The target was a DUF4258 domain-containing protein from Sphingomonadaceae, possibly a single domain of the full protein. Its binding site was a largely helical surface bearing acidic, aromatic and aliphatic side chains, bordered by a loop near the start of the chain.

Target sequence: MIGTHYAVNAPMTNHALCRQQQRSIPQAVIDALLDFGERRPAGDGAESVYFTKRTWRRFASYVGVAVKGFERYRSCYVIEARDGTIVTAAFRH

Starting nanobody (VHH): QVQLQESGGGLVQAGGSLRLSCAASGSIFSITSMGWYRQAPGKEREFVAAIFSYRSTLYADSVKGRFTISRDNAKNTVYLQMNSLKPEDTAVYYCAVLRLSSSFQRYWGQGTQVTVSS

Backbone model:
């Protein structure tokens, strides 16, 4: 069993936490990205995690009308290091 | 394949409380999000609550402040604590889990009836 449940939040660098707070990115957006997002290599074992049209639709189907509070964050992405630490949280252009 | 076992439904008076449980078994290592939905007679199934791998929660507006979702990953179990129940909460409640995969696999329980009398 993979036991990530006892952590309150995904581990984040101070830089990523600062960016999350500056941009008022709710923790639920980070968690939704980690559970639903498309993943691509970003160098040095890191991955970029973001919503595509398909993964967003799956997320929206899963949470129904509650997705309305998430729509402004559709372009949000994170960079997850090899050890699972979030090192960036930002919006795509 | 994931099997889901729901429990805790029943009849309760308005203002009362119930706690639903749903235990997952089978191919559980890649379970990510867990959640609850409900379906009242003559209505479409609607979202109630979700809890993500890192434990953030999301609620339908109609249940915020009254319902609390939680999970116990050691038991692969998701819970729904339902307080201040109203007749409008009467429905069959279904748990759902997602597995991480390229094919987006959602698994459903058989449902448990919750009936709230006035």
């Amino acid at each position: 069993m993979i036991g990530t449940h006892y952590a309150v939040n995904a581990p984040m660098t101070n830089h990523a936490l600062c960016r999350q707070q500056q941009r008022s990115i709710p923790q639920a957006v980070i968690d939704a990205l980690l559970d639903f997002g498309e993943r691509r290599p970003a160098g040095d074992g890191a991955e970029s995690v973001y919503f595509t049209k398909r993964t967003w639709r799956r997320f929206a189907s899963y949470v129904g009308v509650a997705v309305k509070g998430f729509e402004r964050y559709r372009s949000c992405y994170v960079i997850e290091a090899r050890d699972g630490t979030i090192v960036t949280a930002a919006f795509r252009h | 394949q994931v099997q889901l076992q729901e429990s805790g439904g029943g009849l309760v008076q308005a203002g009362g409380s119930l706690r639903l449980s749903c235990a997952a078994s089978g191919s559980i290592f890649s379970i990510t999000s867990m959640g609850w939905y409900r379906q009242a007679p003559g209505k479409e199934r609607e979202f109630v609550a979700a809890i993500f791998s890192y434990r953030s929660t999301l609620y339908a507006d109609s249940v915020k402040g009254r319902f609390t979702i939680s999970r116990d990953n050691a038991k692969n179990t998701v819970y729904l604590q339902m307080n201040s129940l109203k007749p409008e909460d009467t429905a069959v409640y279904y748990c759902a889990v997602l597995r991480l995969s390229s094919s987006f696999q959602r698994y459903w329980g058989q449902g448990t009836q919750v009936t709230v009398s006035s």

Residues are numbered sequentially along each chain, not by an antibody scheme. All structures and binding outcomes here were computed rather than measured.

In the starting model, the binder's CDR2 lay along the target helix carrying D31 and D35 and reached the neighbouring loop. Residues from CDR1, CDR3 and the framework gathered around the target's Y62.

The edit S53→V, computed against the starting design, was strongly negative for binding. The binder's S53, in CDR2, had hydrogen-bonded to the target's D35 through both backbone and side chain, whereas valine only grazed it. The binder's S33 gained a backbone bond to D35, but this apparently could not make up for a nonpolar side chain beside the carboxylate.

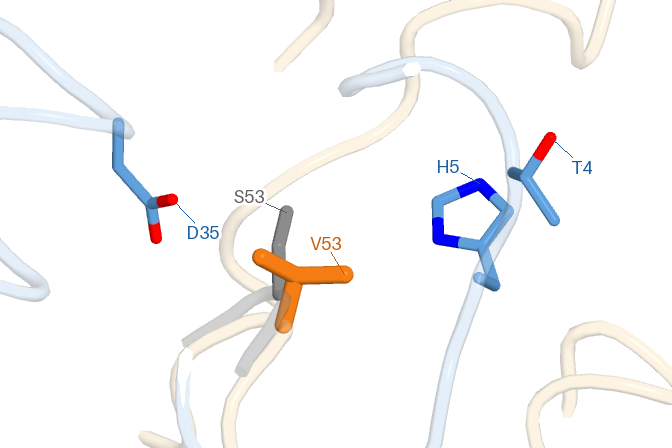
S53→V near the target's T4, H5 and D35, with the old side chain gray, the new one orange and target residues blue. Throughout, dashed lines are the polar contacts of just the one model drawn; only those that persist from model to model count as bonds in the text.

The L58→V variant was predicted to bind better, and became the best design so far. Leucine at this CDR2 position had rested against the target's V63, A66 and F70. Valine kept only F70, while the binder's S33 gained packing on the target's F36. The shorter side chain may have let the surfaces settle together, although the contacts do not establish this.

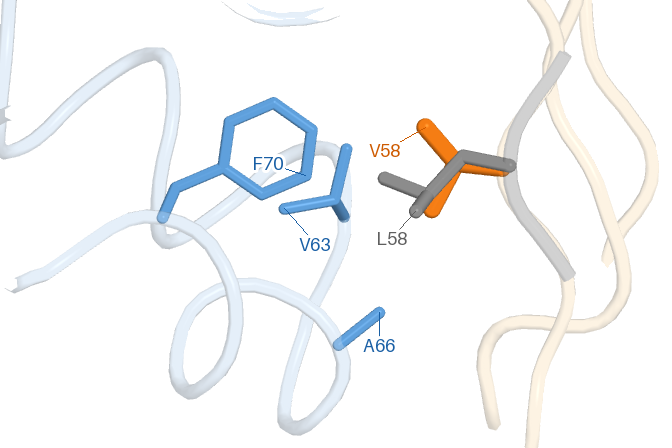
L58→V with the target's V63, A66 and F70.

The computed affinity of the R106→T variant, set against the best design so far, came out about even, and arginine stayed. In CDR3, it had hydrogen-bonded to the target's S61 and packed on Y62. Threonine kept only the packing, suggesting that the S61 bond was dispensable. Elsewhere, the binder's S33 switched a hydrogen bond from Y62 to D35, its A96 gained a backbone bond to Y62, and its Y54 left the target's A10.

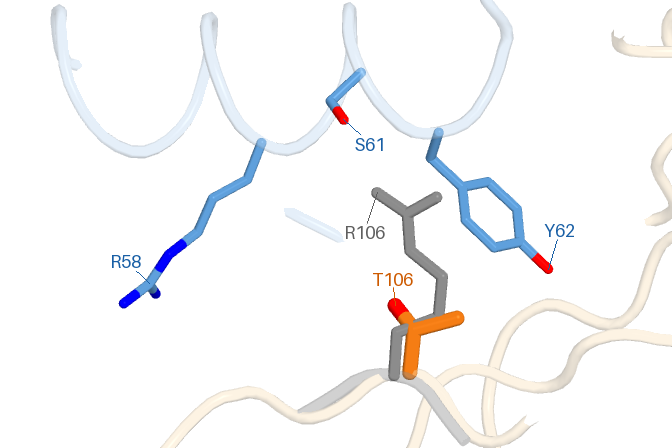
R106→T with the target's R58, S61 and Y62.

For the modelled complex, T32→L with R106→L was a strongly affinity-reducing change, and was discarded. The binder's L32, in CDR1, still touched the target's D35, and L106 still touched Y62, but the pose shifted. The bond to S61, the S33 bond to Y62 and the Y54 contact with A10 all disappeared. R106→T had lost these too without penalty, so they do not explain the decline, and neither leucine could be singled out.

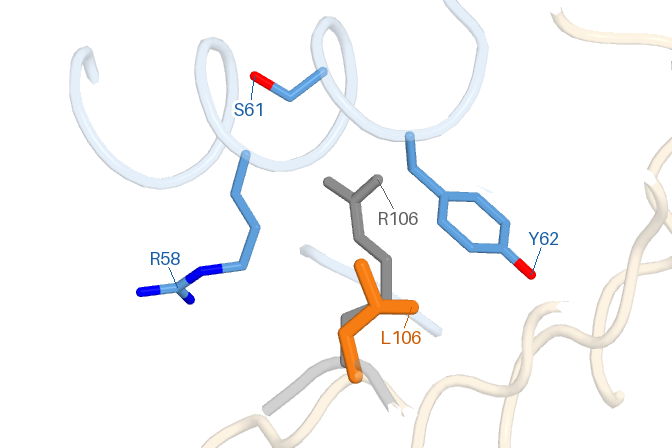
R106→L with the target's R58, S61 and Y62.

Incorporating F52→Y and Y54→F was predicted to reduce affinity sharply, so neither was kept. In CDR2, F52 had covered the target's D31, A32, D35, F36 and F59, while Y54 had lain against N9, A10 and L34. The variant could not be placed reliably on the target. A hydroxyl added to the enclosed ring at 52 may have fitted poorly, or the one removed at 54 may have mattered.

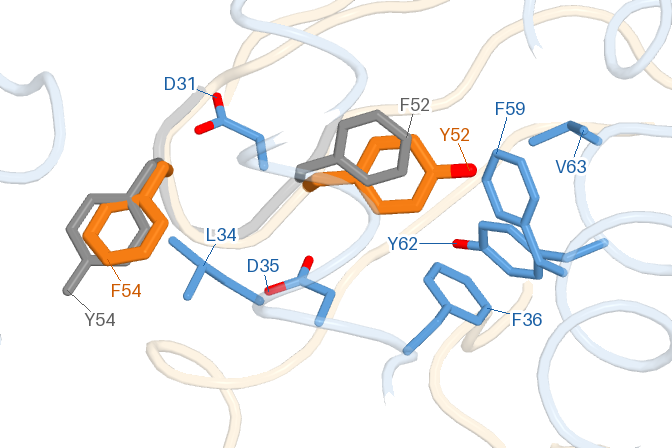
F52→Y and Y54→F laid onto the earlier design's pose, with target residues including D31, L34, D35, F36 and F59.

The pair S33→A and S53→D, computed against the best design so far, was strongly negative for binding and was rejected. The binder's S33, in CDR1, had packed on the target's F36 and Y62 and hydrogen-bonded to Y62, while S53 had bonded to D35. No dependable pose emerged. Alanine removed a hydroxyl and aspartate put a negative charge beside D35, and either could have done harm.

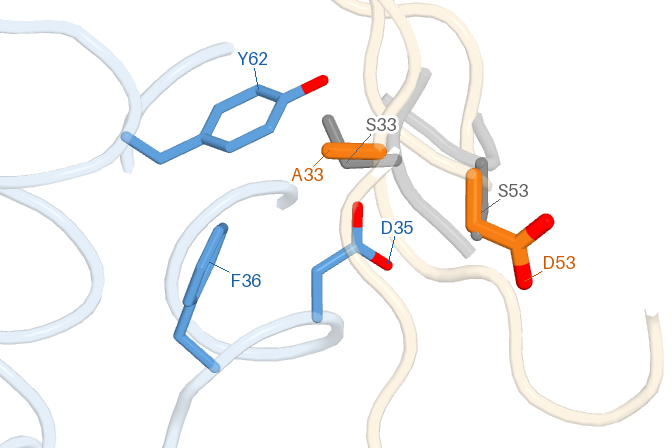
S33→A and S53→D with the target's D35, F36 and Y62.

The variant with S53→D and S56→T was predicted to bind far worse and was dropped. Its placement was again uncertain. In CDR2, S56 had packed on the target's A28 and D31 and hydrogen-bonded to D31, a fit that threonine's extra methyl might have crowded. Both variants with aspartate at 53 had lost their pose, making repulsion from the target's D35 a plausible shared cause, though that edit was never tried alone.

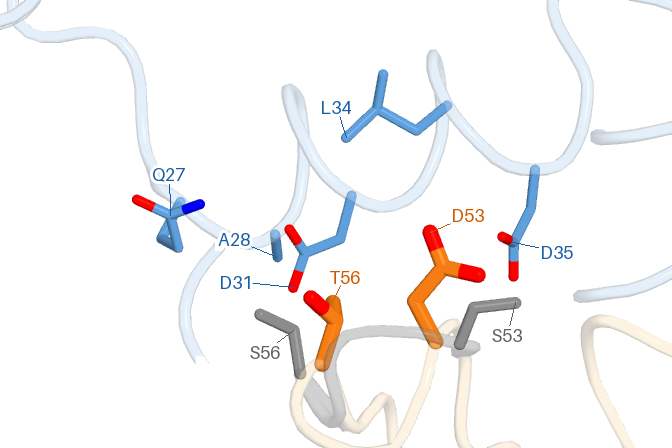
S56→T and S53→D laid onto the earlier design's pose, with the target's Q27, A28, D31, L34 and D35.

The predicted affinity of the variant with S33→T and F104→Y came out ahead, making it the best design so far. The binder's T33 still packed on the target's F36 and Y62, but its hydrogen bonds now went to D35. In CDR3, Y104 kept phenylalanine's contact with the target's R58 and lost the one with F36. A backbone bond to Y62 passed from the binder's M34 to its A96. Threonine's hydroxyl and methyl seemed suited to a spot between an acid and aromatic rings, but the gain belonged to the pair.

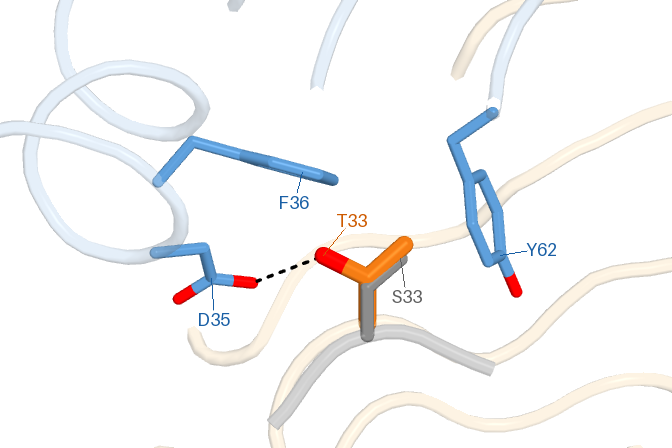
S33→T with the target's D35, F36 and Y62.

On this new background, R106→T was an affinity-neutral change in the modelled complex and was not adopted. Threonine again gave up the bond to the target's S61 and kept packing on Y62. The binder's L98 gained contact with Y62, while its Y54 lost contact with the target's P11.

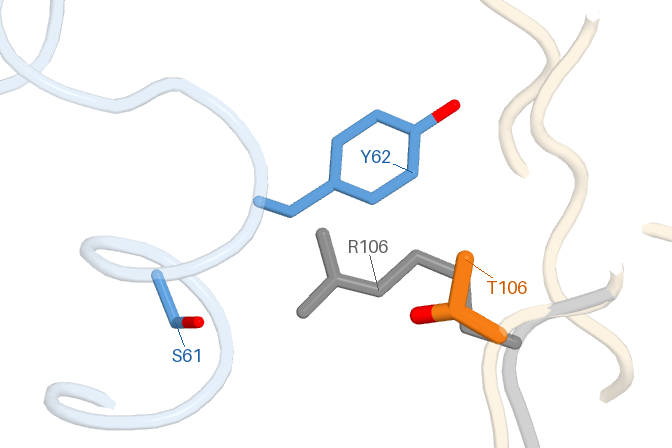
R106→T with the target's S61 and Y62.

Incorporating S53→R together with R106→T was predicted to boost affinity, and both passed into the best design so far. The binder's R53 kept the backbone bond to the target's D35 and added a salt bridge to it. It also hydrogen-bonded to the backbone of L34 and packed on Y6, although it came near the like charge of the target's R39. T106 hardly reached Y62, while the binder's L98 gained packing on Y62 and its Y104 on the target's R54. Since R106→T alone had been neutral on the same background, the arginine probably supplied the gain by complementing D35.

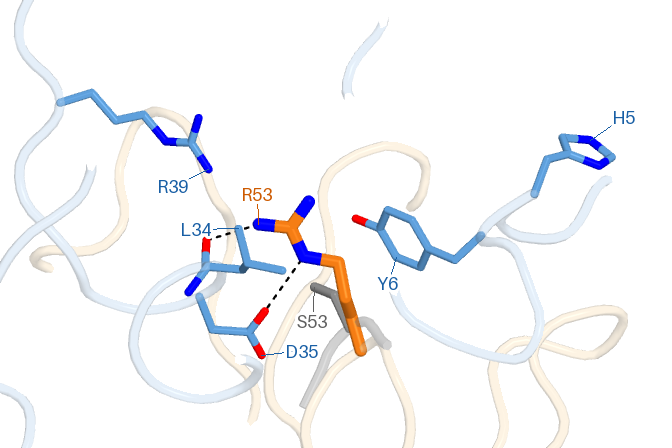
S53→R with the target's H5, Y6, L34, D35 and R39.

The edit Y104→E, computed against the best design so far, was flat for binding, and tyrosine stayed. Its ring had packed on the target's R54 and R58, with a hydrogen bond to R54. Glutamate replaced these with a salt bridge to R54, apparently an even trade.

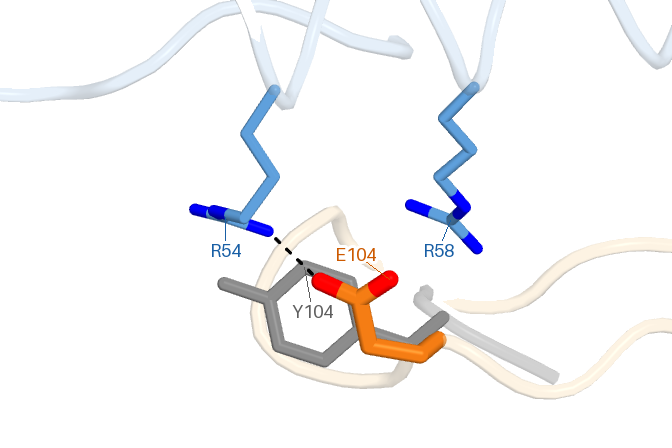
Y104→E with the target's R54 and R58.

The variant with I28→L and Y54→V was predicted to bind far worse and was set aside. In CDR1, I28 had only skimmed the target's I2, G3 and T4, and leucine made no lasting contact. The binder's Y54 had spread across the target's A7, N9, A10, P11 and L34, whereas valine just brushed D31 and L34. The pose moved, and the binder's F52, L98 and Y104 each lost a contact. Removing the broad ring was the likelier cause, though it was not isolated.

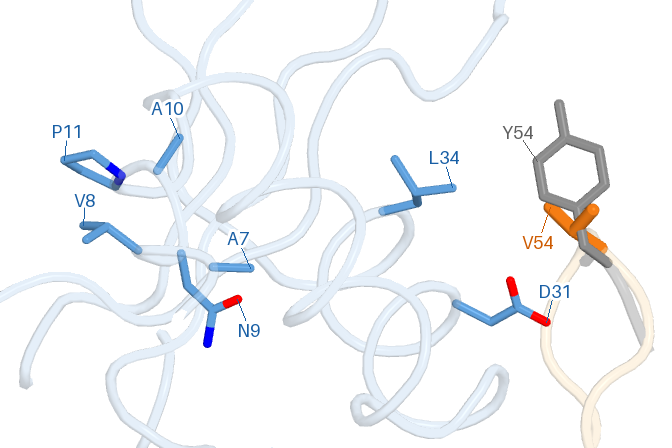
Y54→V with the target's A7 through P11, D31 and L34.

The computed affinity of the I31→Y variant came out about even, so isoleucine was retained. This CDR1 residue had made a backbone hydrogen bond to the target's Y6, while tyrosine found no stable partner. The binder's Y104 also stopped packing on the target's R54. Neither contact appeared essential.

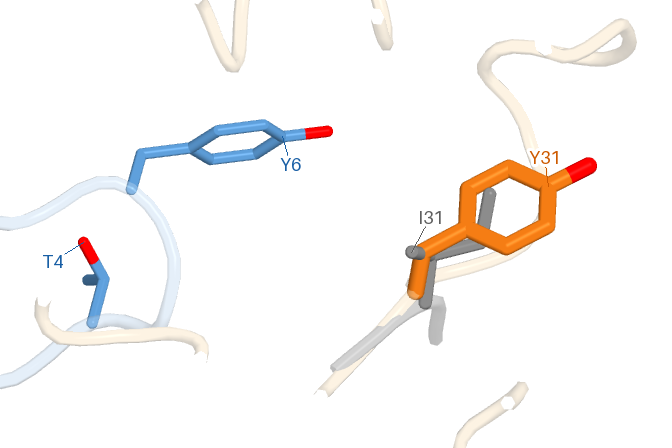
I31→Y with the target's T4 and Y6.

For the modelled complex, F29→S with T32→L was an affinity-neutral change and was not carried forward. In CDR1, serine lost phenylalanine's contact with the target's I2, while leucine touched D35 as threonine had. The binder's Y104 traded packing on the target's R54 for contacts with F36 and the G37 backbone, and its L98 left Y62. Leucine at 32 was thus tolerated here, so its earlier poor showing may have reflected L106, the pairing or the different background.

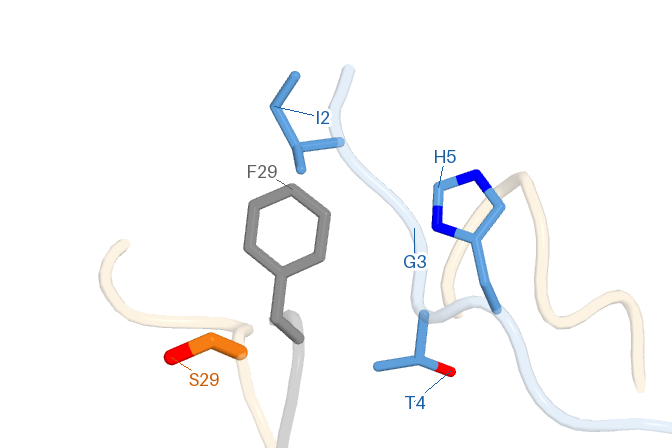
F29→S with the target's I2, G3, T4 and H5.

Incorporating T33→W was predicted to reduce affinity, and threonine stayed. Tryptophan still packed on the target's F36 and Y62 but lost the hydrogen bonds to D35. The binder's G35 and A96 lost their backbone bonds to Y62 and its L98 lost packing there, although T106 gained a bond to it. The large ring probably disturbed the close fit around this target tyrosine.

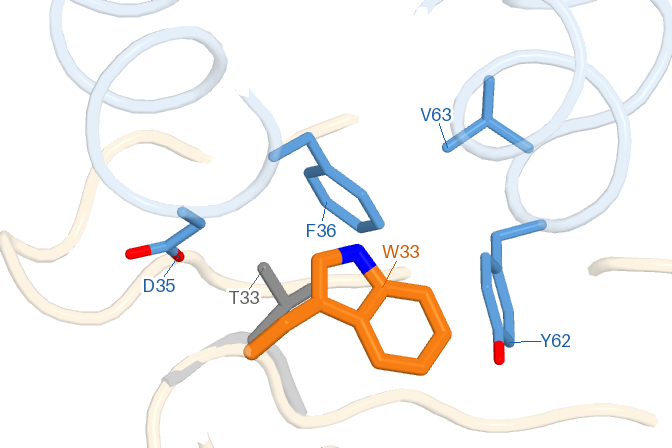
T33→W with the target's D35, F36, Y62 and V63.

The pair G35→Y and Y54→V, computed against the best design so far, was strongly negative for binding and was rejected. No credible pose was found. The binder's G35, in CDR1, had made a backbone bond to the target's Y62, and a ring there may have filled the space Y62 needed. Valine at 54 also removed the ring that had covered the target's loop, so either edit could have been responsible.

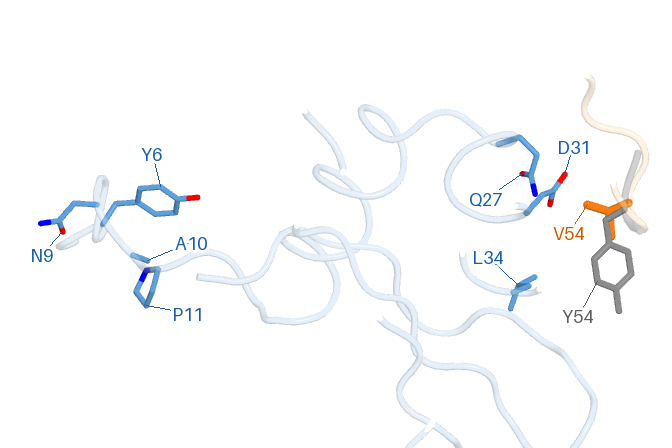
Y54→V with target residues including Y6, N9, A10, P11 and L34.

The variant with F29→W and I31→M showed no clear predicted gain or loss, and was not kept. The original CDR1 residues had packed on the target's I2 and made a backbone bond to Y6, respectively. Neither replacement held a consistent contact, and the binder's L98 left the target's Y62. This edge of the interface again seemed to contribute little.

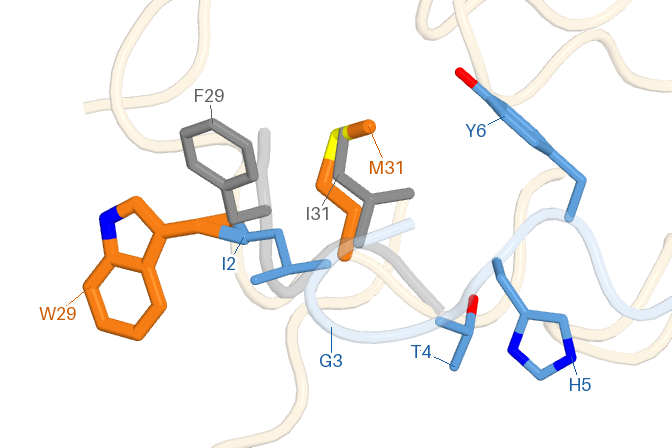
F29→W and I31→M with the target's I2 through Y6.

The best design overall carried S33→T, S53→R, L58→V, F104→Y and R106→T. It was predicted to bind far better than the starting nanobody, with a confidently modelled interface.

Final sequence: QVQLQESGGGLVQAGGSLRLSCAASGSIFSITTMGWYRQAPGKEREFVAAIFRYRSTVYADSVKGRFTISRDNAKNTVYLQMNSLKPEDTAVYYCAVLRLSSSYQTYWGQGTQVTVSS

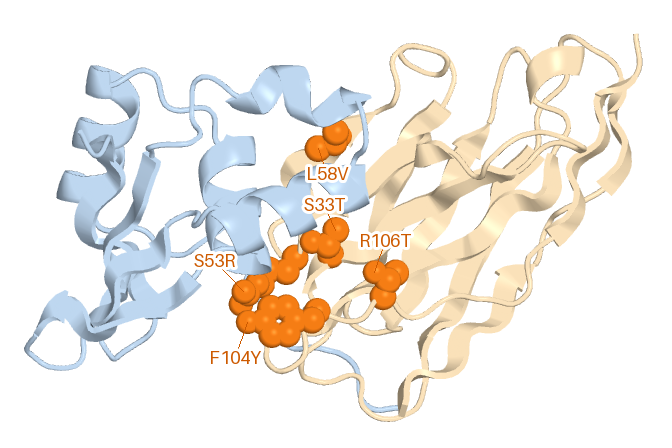
The whole final complex, with the target pale blue, the binder pale orange and the side chains that differ from the start shown as orange spheres.

The predictions favored a binder built around the target's D35 and Y62. Facing D35, binder position 53 needed a hydrogen-bond donor, preferably positively charged arginine. Position 33 suited a small hydroxyl side chain, with threonine reaching D35 while packing on F36 and Y62. The binder's G35, Y37, A96 and L98 surrounded Y62, and valine was preferred to leucine at 58, against the target's F70.

The predictions also favored retaining the binder's F52 on the helical surface, Y54 against the loop and S56 at the target's D31, although these were changed only in pairs. Binder positions 29 and 31 were permissive, 104 accepted tyrosine or glutamate opposite the target's R54, and 106 accepted arginine or threonine. The choices to avoid were valine at 53 and tryptophan at 33 and, on evidence from paired edits, an acid at 53, a large ring at 35, a small side chain at 54 and leucines at 32 and 106 together.